An isoleucine on a helix, reached by both CDR2 and CDR3 of the starting nanobody, was the landmark of this site on a bacterial addiction module toxin of the RelE/StbE family. All outcomes here were inferred by computation from modelled structures, and nothing was measured.

Target sequence: MDKVTKALKALNEYERKVAKLILEKIIRKDFSNLDIKKLKSREDIFRIRKGKIRIIYRIDKKGEVFILTIERRSDKTYKGL

Starting nanobody, numbered sequentially along the chain: QVQLQESGGGLVQAGGSLRVSCAASGRTSDLSGMAWFRQAPGKEREFLAAMFFEGLTDYGDSVRGRFTISRDYAKNSVDLQLDGLRPEDTAVYYCAATPQGRFGTRVSSYDYWGQGTQVTVSS

That isoleucine, target I27, formed a greasy patch with V4, L8, L23 and I67, rimmed by charged residues such as K9, R28 and E64. Binder F53 and F103 lay against the patch, while CDR3 hydrogen-bonded to the backbone of the target strand at V65 and I67. Each trial made swaps in the parent, the best nanobody so far.

Trial 1, Q100R with G104F, was predicted to bind far worse. Binder Q100 had rested on target D2 and G104 had grazed I27, but the variant could not be placed reliably. Arginine might suit an aspartate, though target K3 was next door, and a ring may not have fitted where glycine sat.

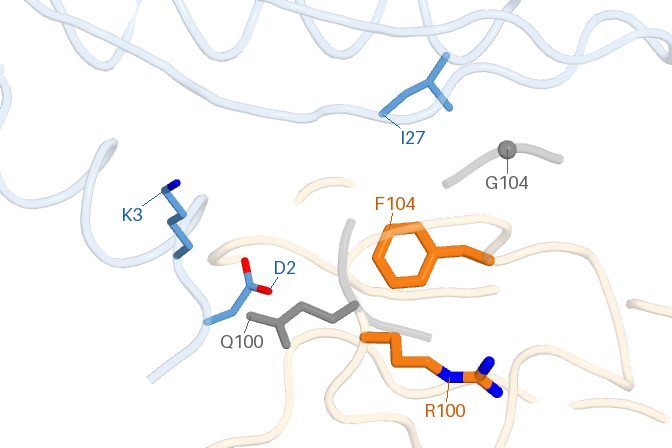
Q100R and G104F near target D2, K3 and I27, with old side chains gray, new ones orange and target residues blue. Throughout, dashed lines are the polar contacts of just the one model drawn; only those that persist from model to model count as bonds in the text.

In trial 2, S108T and S109K ranked lower. Both binder serines had hydrogen-bonded to target E64. Threonine keeps a hydroxyl and lysine offers the opposite charge, so chemistry alone did not explain why the pose became uncertain.

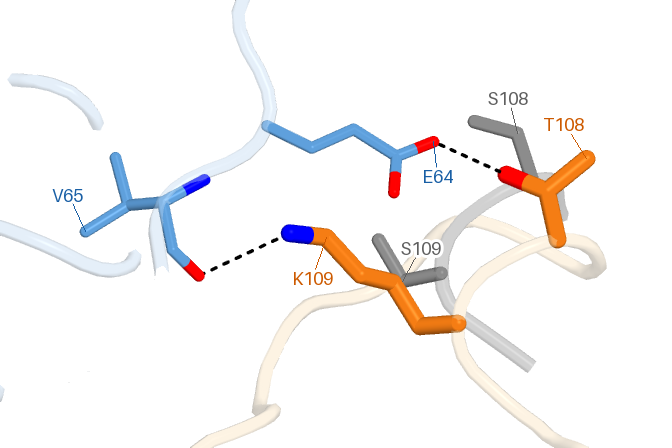
S108T and S109K beside target E64 and V65.

The predicted effect of L31Q with T105D, in trial 3, was negative. Binder L31 had only brushed target D2, whereas T105 leaned on I27. No dependable pose emerged, perhaps because a carboxylate is a poor neighbour for isoleucine.

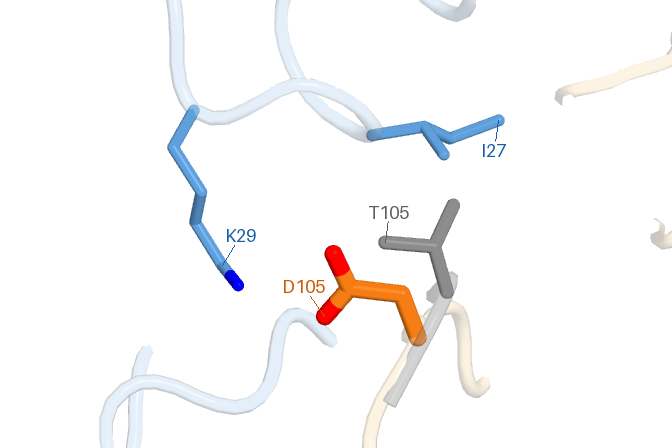
T105D near target I27 and K29.

Trial 4 combined S32R, G104F and R106F and was expected to be a much weaker binder, with no settled placement. Binder S32 had been marginal, near target D2, but R106 had salt-bridged E64 and hydrogen-bonded to the K62 backbone. Phenylalanine can do neither, although the recurring G104F was also a suspect.

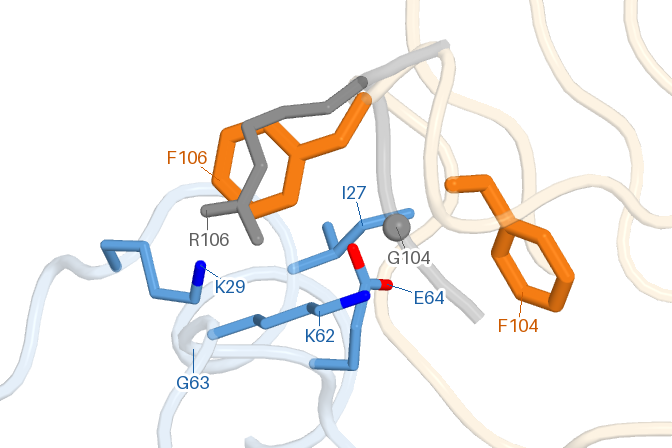
R106F and G104F, overlaid on the parent's pose, near target I27, K62 and E64.

L31V and L56E, in trial 5, were predicted to be very harmful. Binder L31 was peripheral, but L56 had lain against target L23 and E24. Glutamate there would face both a hydrophobe and a like charge, plausibly why the model found no convincing fit.

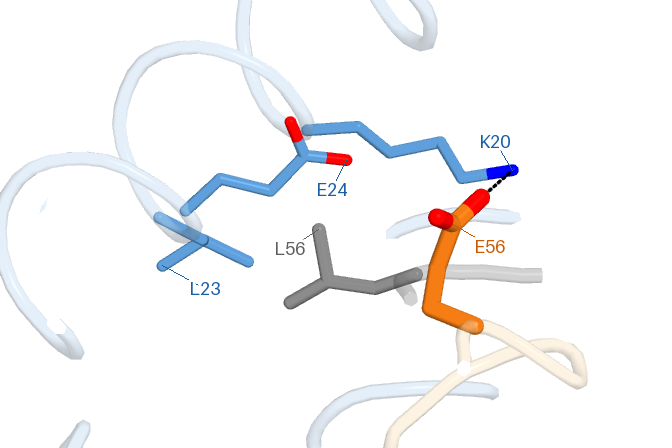
L56E beside target K20, L23 and E24.

Trial 6, G104F with T105S, ranked far lower and left the pose unresolved. Serine removed a methyl from binder T105, which had touched target I27. Every variant carrying G104F had now fared badly, suggesting little room there, though that swap was never tested alone.

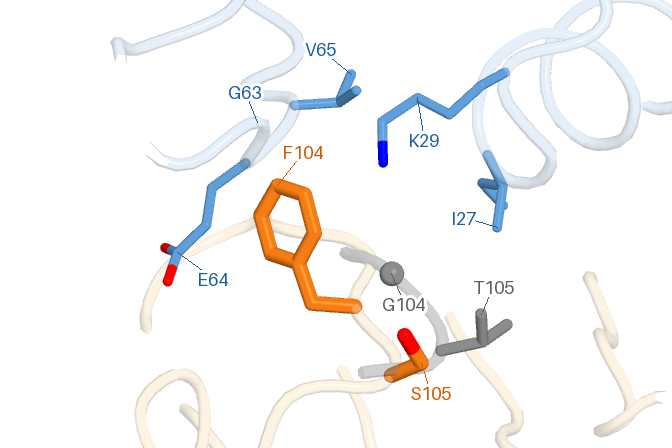
G104F and T105S near target I27, E64 and V65.

Trial 7 paired F103A with S108R, was predicted to bind better, and became the parent. Binder F103 had reached target L23, I26, I27, V65 and I67; alanine kept just I27 and the backbone hydrogen bond to V65. Binder R108 lay along target E64, a complementary charge, in place of serine's hydrogen bond. Meanwhile binder F53 traded target L8 for I67, and binder Q100 left target D2. Removing one ring may have let the other settle differently, but neither swap could be credited separately.

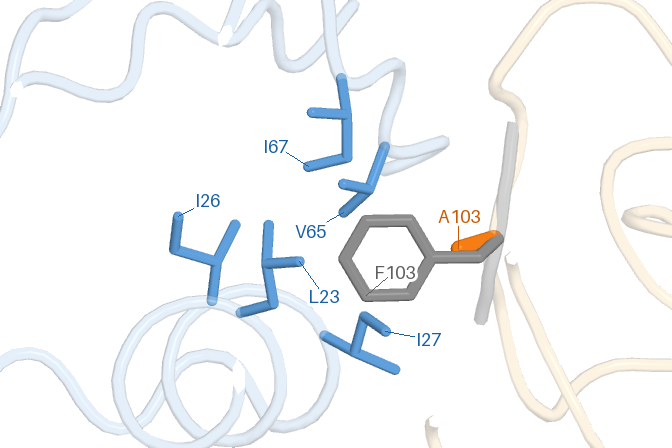
F103A against target L23, I26, I27, V65 and I67.

F53Y with R102F, in trial 8, was expected to be a far weaker binder, and its position was unclear. Binder F53 had nestled among target V4, L23 and I67, where a hydroxyl might lack a partner. Binder R102 had rested on target F66, and a ring there gave no recognisable stacking.

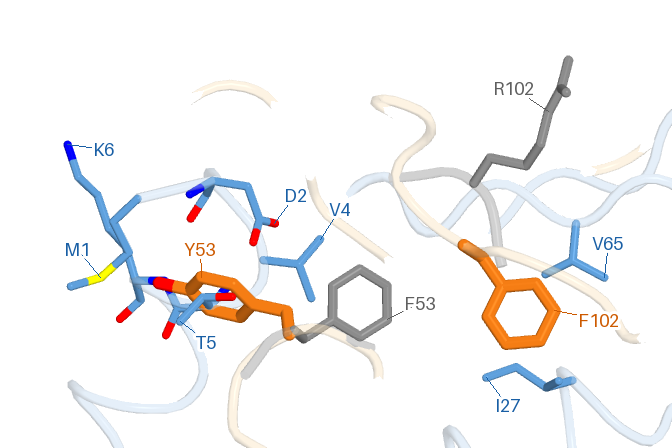
F53Y and R102F, overlaid on the parent's pose, near target V4, T5 and I27.

For trial 9, F53D and T105A, the predicted effect was strongly negative, with no reliable pose. Binder T105 by now hardly reached target I27, so the likelier cost was putting a charge among V4, L23 and I67.

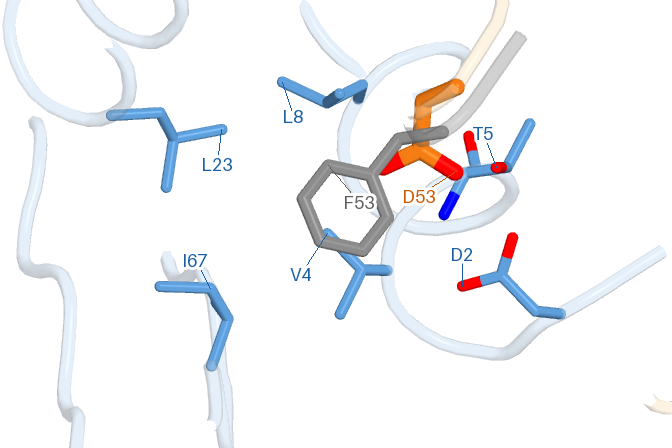
F53D, overlaid on the parent's pose, among target V4, L8, L23 and I67.

Trial 10 made L31S, F53P and G55A, and ranked much lower. Binder L31 and G55 had only skimmed target D2 and K20. Proline removed the aromatic ring and would constrain the backbone that hydrogen-bonded to target T5, which may explain the ill-defined complex.

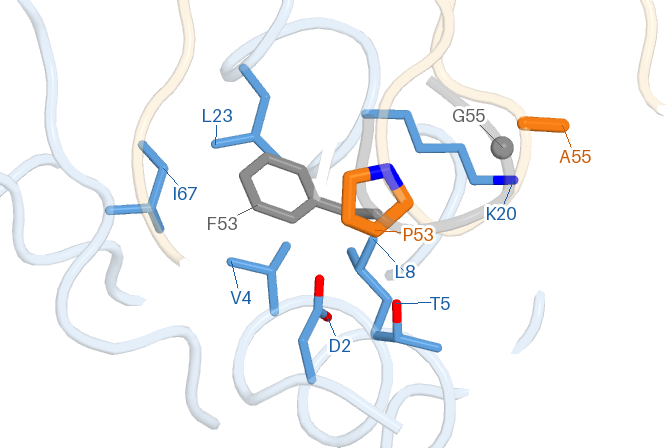
F53P and G55A near target V4, T5, K20 and L23.

Y59L and S109D, in trial 11, were predicted to bind much worse and could not be docked with confidence. Binder Y59 had lightly touched target R28. Aspartate at 109 replaced a hydrogen bond to target E64 with probable repulsion.

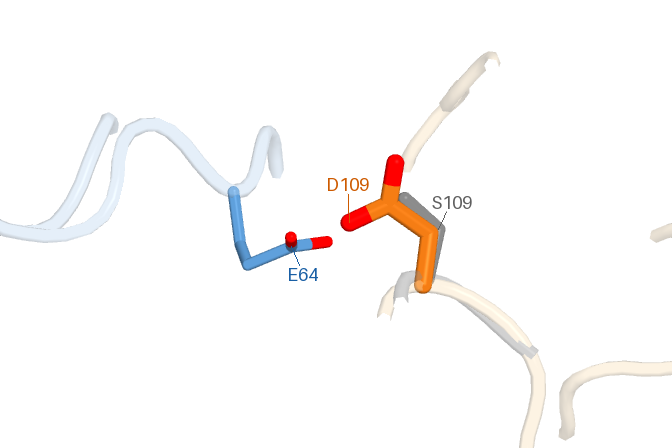
S109D, overlaid on the parent's pose, beside target E64.

Trial 12, with F53G, R106L and R108S, was predicted to be very harmful. It stripped the ring from the target's greasy patch and took both binder arginines away from target E64. Either loss could have accounted for the uncertain placement.

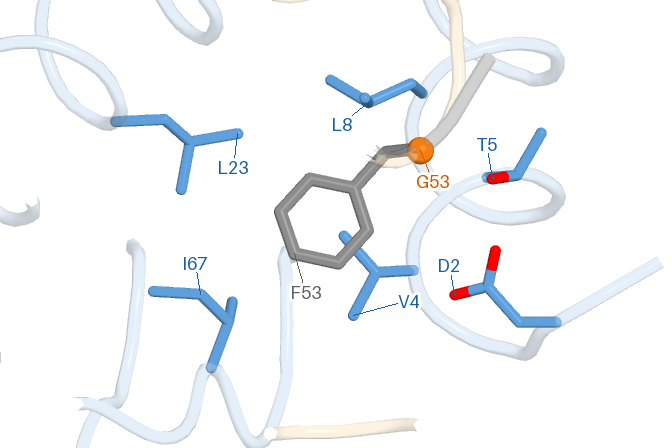
F53G, overlaid on the parent's pose, near target V4, L8, L23 and I67.

In trial 13, S29V with R102Y ranked far lower. Binder S29 had just brushed target M1 and D2. Again an aromatic replacing binder R102 came without a trustworthy pose, hinting that target F66 was better served by arginine's flexible chain.

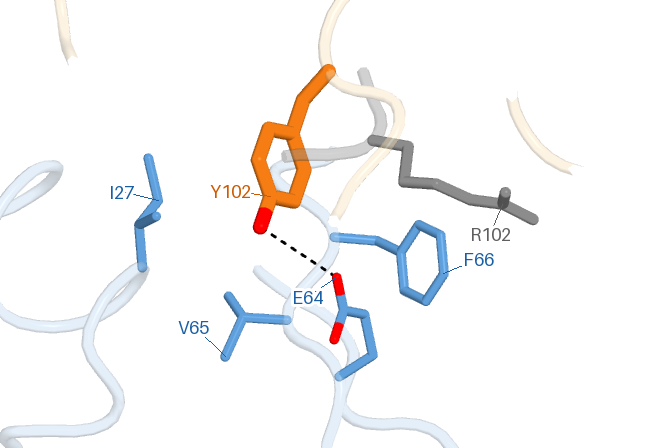
R102Y near target E64, V65 and F66.

E54Y, Q100Y and G101E made trial 14, expected to be a much weaker binder with no clear pose. Binder E54 gave up the charge that paired with target K9, while Q100 had merely grazed F66. A side chain at binder G101 might also have crowded its backbone pairing with target I67.

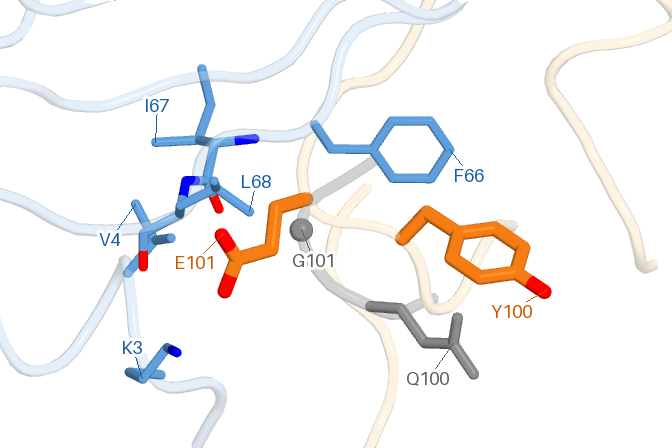
G101E and Q100Y, overlaid on the parent's pose, near target K3, F66 and I67.

Trial 15 brought F53W, D58L and R106L, was predicted to be helpful, and became the parent. Binder W53 kept target V4, L23 and I67, regained L8 and hydrogen-bonded to D2. Binder L58 exchanged a salt bridge with target R28 for contact along E24, I27 and R28, while L106 gave up K62 and E64 without finding a steady partner. Binder E54 shifted from target T5 toward L8, K9 and R16, and binder L56 left target E24. Broader hydrophobic coverage seemed to outweigh the lost salt bridges, though the swaps were not separated.

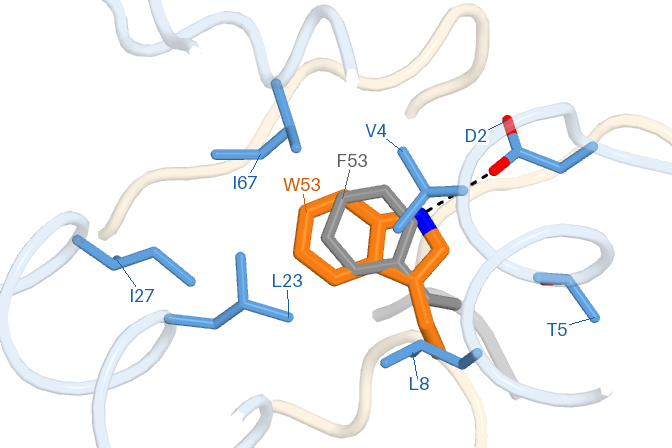
F53W among target D2, V4, L8, L23 and I67.

G55V with V107T, in trial 16, ranked higher and was carried forward. Binder V55 now lay against target K20, whose long side chain offers a greasy surface, and hydrogen-bonded to it through its own backbone. Binder W53 added target T5 and I27 but lost the D2 bond, and binder E54 moved back toward target T5. Position 107 made no lasting contact either way, so V55 was the likelier, though unproven, contributor.

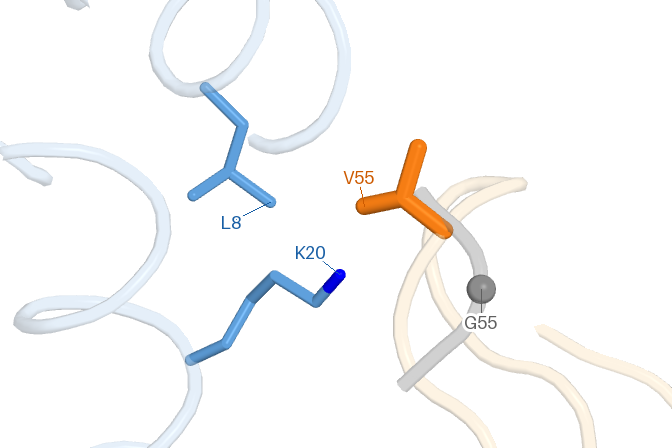
G55V near target L8 and K20.

Trial 17, W53S with G104L, was predicted to bind far worse, and the pose was lost. Serine could hardly cover the surface that binder W53 had spanned, from target V4 to I27 and I67. Leucine also put bulk at binder G104 again.

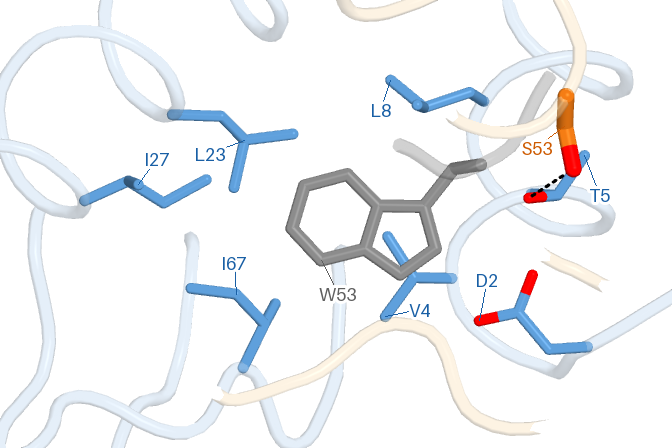
W53S among target V4, L8, L23, I27 and I67.

The predicted effect of L58D and Y59F, in trial 18, was strongly negative. Binder D58 restored the salt bridge to target R28 but surrendered E24 and I27, and F59 lost the backbone hydrogen bond to R28. Binder W53 also slipped off target T5 and L8, and binder V55 lost its bond to target K20. The ion pair apparently could not make up for this wider loosening.

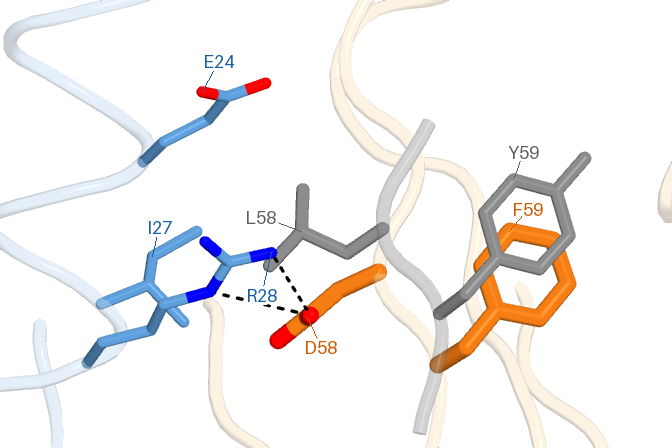
L58D and Y59F beside target E24, I27 and R28.

Trial 19 combined W53D, G101W and S109Y and ranked far lower, without a credible pose. It put charge into the target's greasy patch, bulk at the backbone pairing with I67, and a large ring where serine had bonded to E64. Any of these could have been responsible.

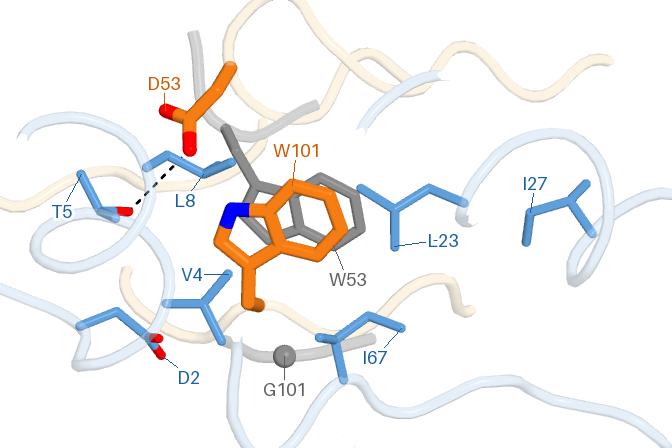
G101W and W53D near target V4, L23 and I67.

The best design was therefore that of trial 16, carrying F53W, G55V, D58L, F103A, R106L, V107T and S108R. It was predicted to bind far better than the start, with a moderately confident interface.

Final nanobody: QVQLQESGGGLVQAGGSLRVSCAASGRTSDLSGMAWFRQAPGKEREFLAAMFWEVLTLYGDSVRGRFTISRDYAKNSVDLQLDGLRPEDTAVYYCAATPQGRAGTLTRSYDYWGQGTQVTVSS

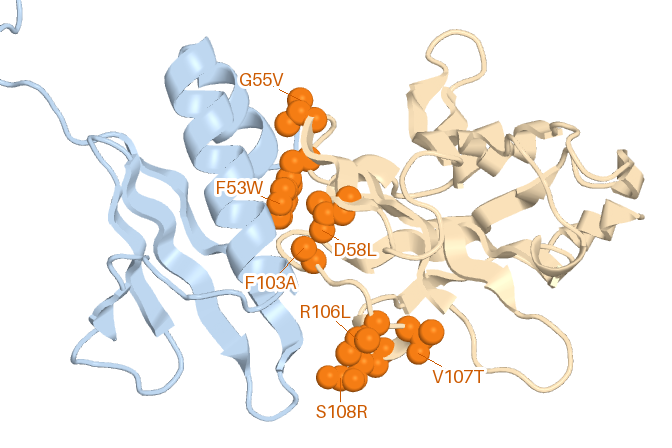
The final complex, target pale blue and binder pale orange, with changed side chains as orange spheres.

For this target, the predictions favored hydrophobic coverage from CDR2: tryptophan at binder 53 across target V4, L8, L23, I27 and I67, supported by binder F52, V55, L56 and L58 along the helix from target K20 to I27. In CDR3 they favored small residues at 101, 103 and 104, with the first two pairing with the target strand's backbone, and arginine at 102 against target F66. Charge belonged at the rim, with binder E54 meeting target K9 and binder R108 and S109 meeting target E64.

The predictions argued against small or charged residues at binder 53, acids at 56, 58 or 109, aromatics at 102, and bulk at 101 or 104. Since every trial changed several positions, these preferences remained inferences from combinations.